The target is the bacterial protein GlcG. Its binding site spans helices and adjoining loops, and mixes nonpolar side chains with several acidic ones.

Target sequence: MKRLLTAGLLAILSTTFSMAQITNKEILSDEVCDRLCAAAREKSKELGIDISFAVADRHGLPRVYRRYGDALVLSITLVPGKAYTAAVTQCKTKEVAAAAAEGAPLMGIQTNDPRITLVAGGYPLFADGKIVGAIGVGGGTEAQDCEIAEYVVKIFEELMK

Starting minibinder, 90 residues: SDVMKALFDELADQIAPLFASKAEQKAFRKFLERQLEWLEEEPPGSPEQDEAVRLMMLRIVVFLRRHGVTSAEALAIVQEFREKLQRARQ

Predicted structure:
Amino acid sequence: MKRLLTAGLLAILSTTFSMAQITNKEILSDEVCDRLCAAAREKSKELGIDISFAVADRHGLPRVYRRYGDALVLSITLVPGKAYTAAVTQCKTKEVAAAAAEGAPLMGIQTNDPRITLVAGGYPLFADGKIVGAIGVGGGTEAQDCEIAEYVVKIFEELMK
Amino acid sequence: SDVMKALFDELADQIAPLFASKAEQKAFRKFLERQLEWLEEEPPGSPEQDEAVRLMMLRIVVFLRRHGVTSAEALAIVQEFREKLQRARQ
Repeated sequence: MKRLLTAGLLAILSTTFSMAQITNKEILSDEVCDRLCAAAREKSKELGIDISFAVADRHGLPRVYRRYGDALVLSITLVPGKAYTAAVTQCKTKEVAAAAAEGAPLMGIQTNDPRITLVAGGYPLFADGKIVGAIGVGGGTEAQDCEIAEYVVKIFEELMK
Repeated sequence: SDVMKALFDELADQIAPLFASKAEQKAFRKFLERQLEWLEEEPPGSPEQDEAVRLMMLRIVVFLRRHGVTSAEALAIVQEFREKLQRARQ
């Protein structure tokens, strides 16, 4: 019995690796997006806050936007921008914001693309070292938004195994 | 292109002394190799490549900040690289 279960598990893991090389559309399936939404909601409920949450594909095009409960009104506009920014820059929006404050090499990034949002809570999603999308979280403090986003990224990474 | 590769190698060489470790220097060089590959996926002179350059410059500054390389000297080197890159692209 153990040998058969071990062999079956190895075959399943091999198939999983092969499927992990499929296209971005298949990686950010509707089912995966739903899973990410569930993770965001689970963590925000644990923290006792309402949030807005977004998922964007690797081009920053929207896949999901959810406003949970009475999430702060400002998060309605910021959260899609956080996801967009993390997708196209392939960086956390907190890091983008800090880099943009450094001055001249980055002058005009927001002017050229008004969807760029220099507010923490946007996180890129990678599979096999390649950008596949991003998430945005808003409605709490910066620390809370980032804690929720980091949990969602962890869940995404587990799903890609 | 050989010209583009030389510019990216020059950037790596100029920034290298500002890293705290050789491991970081090597990581930066590999990072720049990936940036060049992605940049050259866009047609030369296209608006898409113009935008790719802007996003790449951001990623370079993020990389440097992540590794504690935030001096005015570092940013001046990066800005000179941007100018040289623009001339090399036409």

The binder meets the site mainly through its third helix, with further contacts from the second and fourth. All structures and binding effects described here are predicted by computation, and none is measured. Each mutant is built on and compared with the template, the best design up to that point.

Binding is evaluated for M57F, which is predicted neither to help nor to hurt. Met57, in the binder's third helix, only grazes target Pro105 and Leu106, and the larger phenylalanine finds no lasting contact. The starting design remains the template.

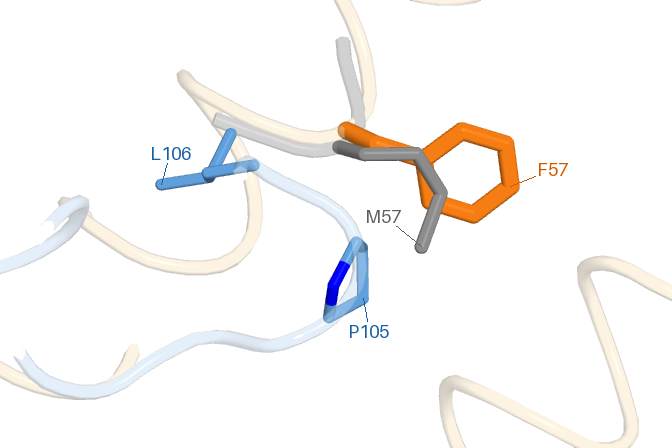
M57F beside target Pro105 and Leu106, with the old side chain in gray, the new one in orange and target residues in blue. Each close-up shows one of several predicted models, with close polar atoms joined by dashes; the text follows the consensus of the predictions, so the two can differ.

With M57Y+R65Y, predicted affinity worsens. Binder Arg65, also in the third helix, lies against target Ala98 and Ala99 and forms a salt bridge with Glu102. Tyrosine cannot supply that charge, but the mutant cannot be placed reliably on the target, and the pair does not separate the two swaps.

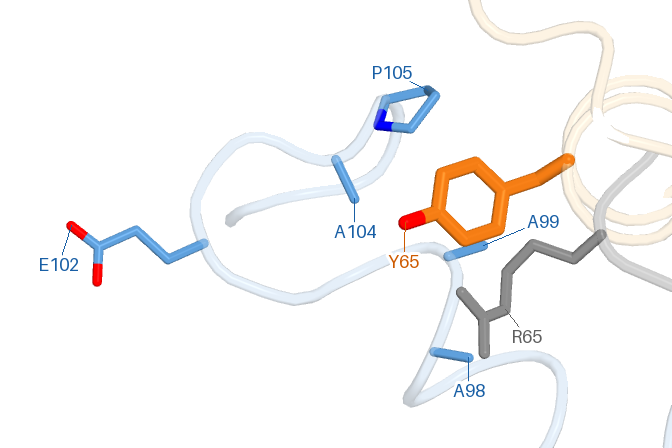
R65Y with target Ala98, Ala99, Glu102, Ala104 and Pro105.

Mutant W38H behaves in the model as a binder equivalent to the template. Trp38, in the second helix, rests on target Gln90, whereas histidine holds no contact. The binder shifts, moving its Leu55 from target Val88 to Asn112, and the swap is not kept.

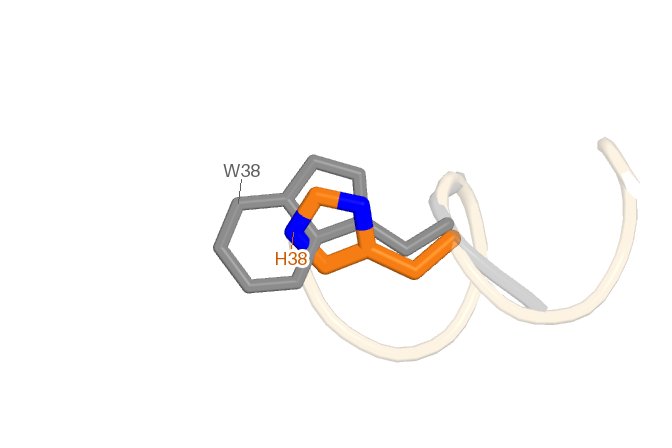
W38H, with the old binder laid onto the new pose and no target residue near enough to draw.

The Q79F swap is neutral with respect to computed affinity. Gln79, in the fourth helix, skims target Ala104 and Pro105, while phenylalanine settles against Pro105 and Leu106. The added nonpolar contact brings no clear benefit, and the template is unchanged.

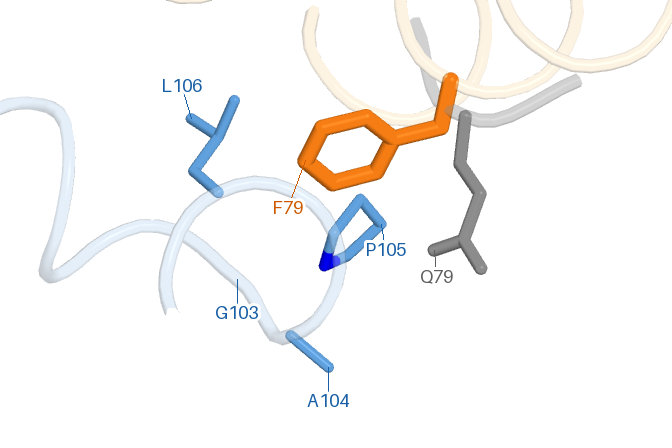
Q79F beside target Gly103, Ala104, Pro105 and Leu106.

Evaluation of R65S shows that it hurts predicted binding. No reliable pose emerges, but a short, neutral serine could not replace the arginine's salt bridge to target Glu102. Both mutants lacking Arg65 fare worse, which suggests that its charge and reach matter.

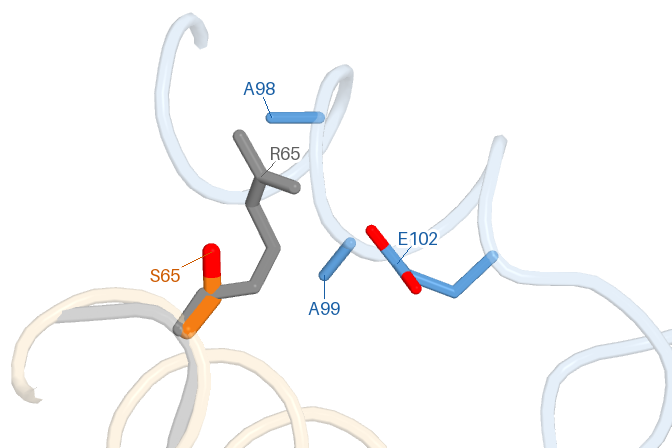
R65S laid onto the template's pose, with target Ala98, Ala99 and Glu102.

With R82Q, modelled affinity is maintained. Arg82, in the fourth helix, donates a hydrogen bond to the backbone of target Pro105, and glutamine makes no persistent contact. That bond appears dispensable in this template, which stays as it is.

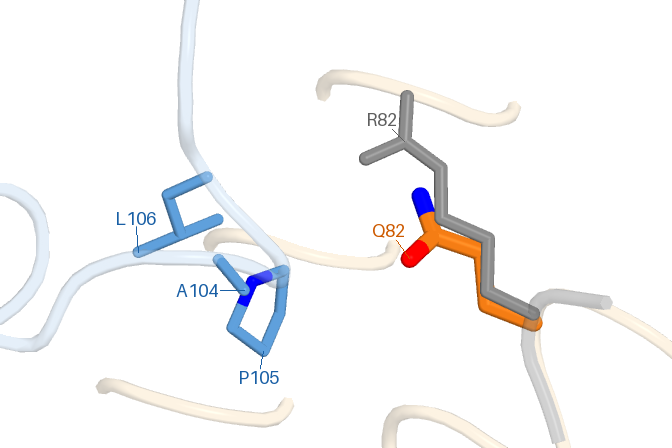
R82Q near target Ala104, Pro105 and Leu106.

Mutant L58I is predicted to be an improved binder and becomes the template. Both isomers reach from the third helix to target Thr89, Val96, Leu106 and Ile109. Branching closer to the backbone may fit this largely nonpolar patch better, although the unchanged contacts do not explain the gain.

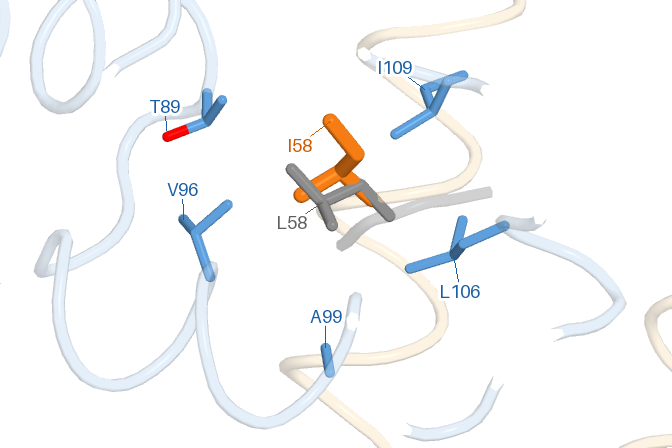
L58I among target Thr89, Val96, Ala99, Leu106 and Ile109.

The W38S swap leaves expected affinity about the same and is not carried forward. Serine, like histidine before it, gives up the contact with target Gln90. The tolerance of both replacements implies that the large ring at binder position 38 contributes little.

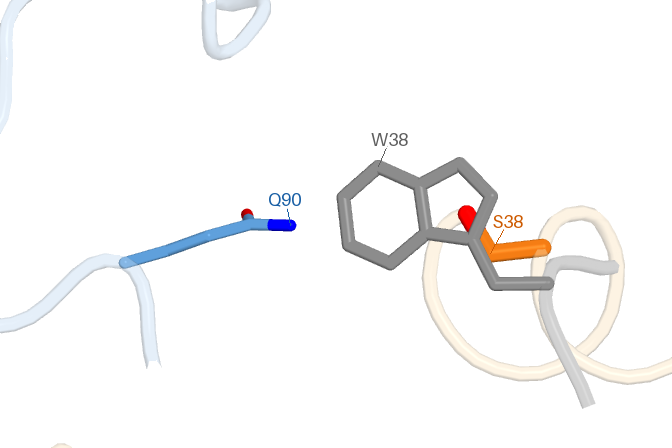
W38S opposite target Gln90.

Binding is computed for R54W, which helps greatly. In the template, third-helix Arg54 only brushes target Asn112, whereas tryptophan lies against Ile109, Gln110, Thr111 and Ile116. Binder Glu51 gains a hydrogen bond to target Thr111, and binder Ile58 trades target Thr89, Leu106 and Ile109 for Ala99 and Ala100. The broad indole ring probably buries surface that arginine leaves uncovered. The template now carries R54W+L58I.

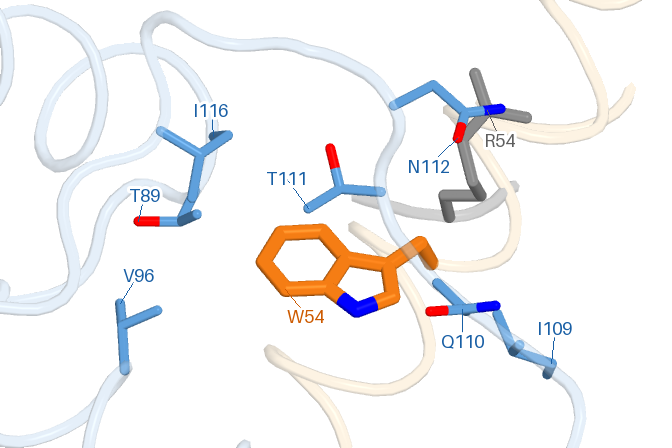
R54W with target residues including Ile109, Gln110, Thr111, Asn112 and Ile116.

With Q79M+R82P, predicted affinity falls sharply. In this template, binder Arg82 hydrogen-bonds to the backbone of target Pro105 and Met107 and lies along Leu106, Met107 and Ile109. Proline keeps none of this, binder residue 79 moves from target Ala104 to Leu106, and the shifted pose takes binder Trp54 off target Ile109 and Gln110. Proline may distort the fourth helix, but neither swap is tested alone.

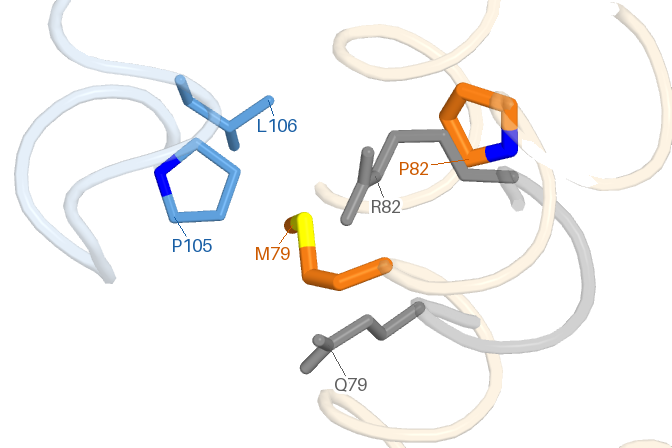
Q79M+R82P, with the old binder laid onto the new pose, beside target Pro105 and Leu106.

Mutant L75K behaves as a compromised binder in the model. Fourth-helix Leu75 touches target Pro105, while lysine instead forms a salt bridge with Glu102. Binder Trp54 also loses target Ile116, and binder Ile58 loses target Ala99 and Ala100. The new charge pair and the contacts gained elsewhere apparently do not repay the lost packing.

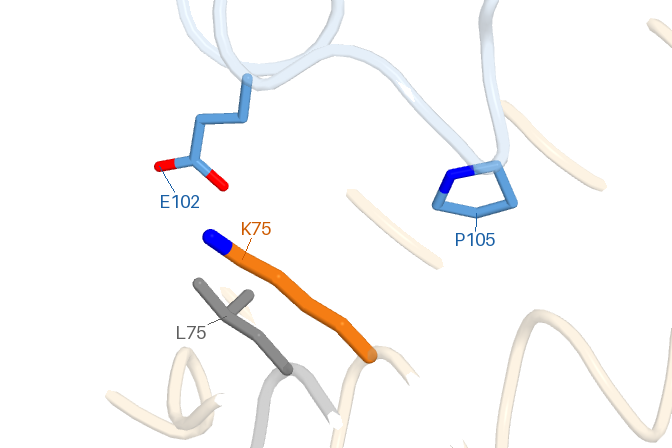
L75K with target Glu102 and Pro105.

The R82Y swap has no clear effect on predicted affinity. Tyrosine loses the arginine's backbone hydrogen bonds but stays against target Met107 and Ile109, and binder Gln79 gains a hydrogen bond to the backbone of target Leu106. These changes may offset one another, and the template keeps Arg82.

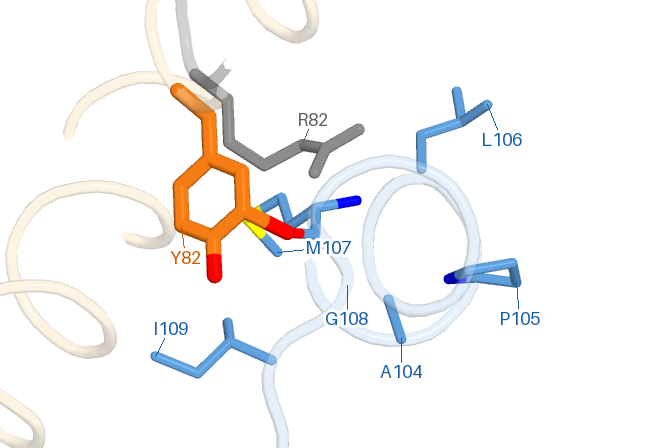
R82Y along the target stretch from Ala104 to Ile109.

Binding is evaluated for I58V+R82K, which is predicted to help. Where binder Ile58 touches target Val96, Ala99 and Ala100, valine touches Thr89, Val96 and Leu106. Lys82 retains only the hydrogen bond to the target's Pro105 backbone. Binder Trp54 exchanges target Gln110 and Thr111 for Leu106, and binder Glu51 switches its hydrogen bond from target Thr111 to Asn112. The third helix may seat better, though the gain cannot be assigned to either swap. Both join R54W in the template.

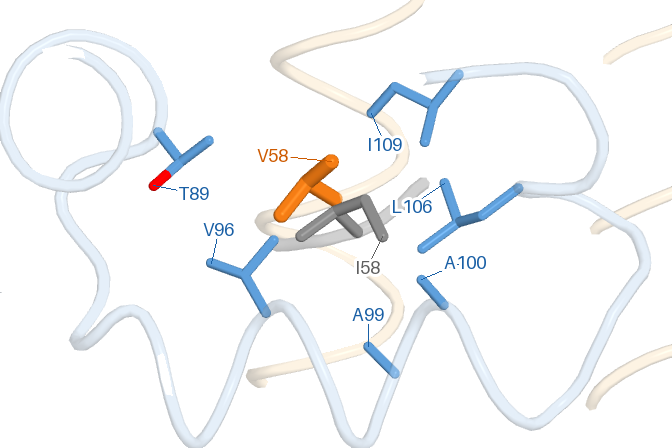
I58V among target Thr89, Val96, Ala99, Ala100, Leu106 and Ile109.

With V62N, computed affinity worsens severely. Valine and asparagine both reach from the third helix to target Cys91 and Glu95, so the contacts alone give no reason. A plausible cost is the partial burial of a polar amide, which sheds water without gaining a hydrogen bond to the target.

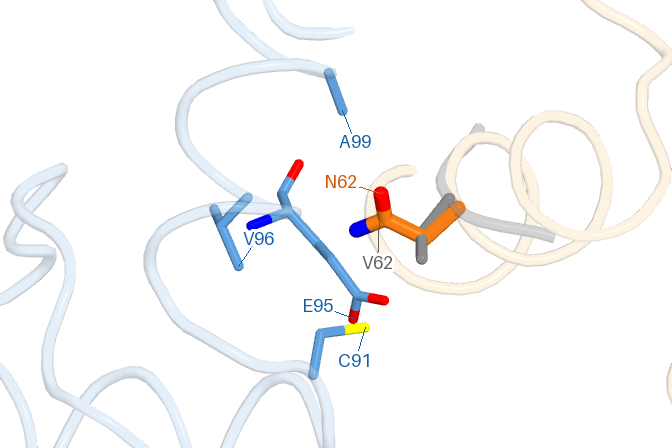
V62N with target Cys91, Glu95, Val96 and Ala99.

Mutant R59D is predicted to be a far weaker binder. Third-helix Arg59 hydrogen-bonds to the backbone of target Val88 and leans on Thr89 and Gln90. The mutant's placement is uncertain, but aspartate cannot donate that bond, and its negative charge probably suits this acidic site poorly.

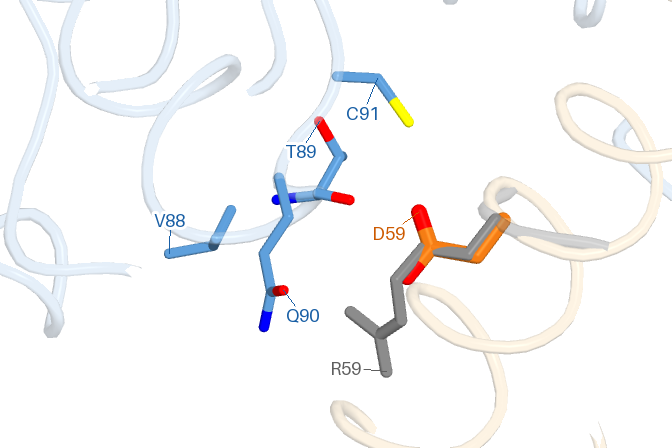
R59D laid onto the template's pose, with target Val88, Thr89, Gln90 and Cys91.

The V78L swap is neutral for modelled affinity. Both side chains touch target Pro105 from the fourth helix, and the extra carbon reaches no new partner. The template keeps Val78.

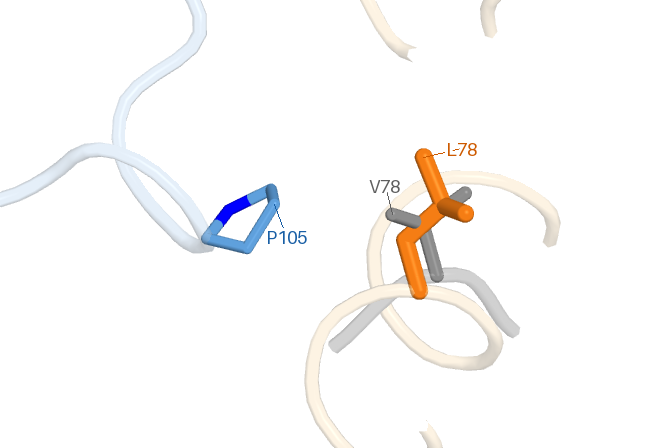
V78L beside target Pro105.

The best design overall carries R54W+L58V+R82K relative to the start. It is predicted to bind far better than the starting design, and its interface is modelled with confidence.

Final sequence: SDVMKALFDELADQIAPLFASKAEQKAFRKFLERQLEWLEEEPPGSPEQDEAVWLMMVRIVVFLRRHGVTSAEALAIVQEFKEKLQRARQ

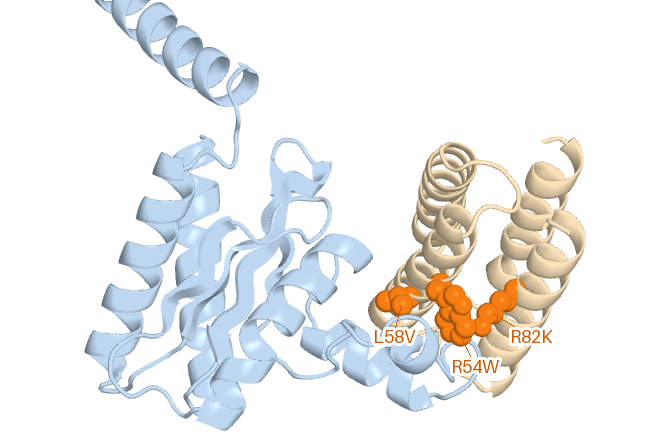
The final complex, with the target in pale blue, the binder in pale orange and the side chains that differ from the start as orange spheres.

The predictions favor a binder whose third helix carries the interface, with nonpolar side chains flanked by arginines. Position 54 does best with tryptophan, which finally covers target Leu106 through Ile109 and Asn112. Position 58 suits a compact, β-branched residue against target Thr89, Val96 and Leu106: isoleucine or, better still, valine paired with Lys82. Position 62 favors nonpolar valine beside target Cys91. Arginine is preferred at position 59, for the target's Val88 backbone, and at position 65, for target Glu102. On the fourth helix, position 75 favors leucine over lysine, while position 82 accepts several long or polar side chains. Positions 38, 57, 78 and 79 tolerate the single swaps tried. The predictions argue against a polar amide at 62, an acid at 59, loss of the arginine at 65 and, on the evidence of a double mutant only, proline at 82.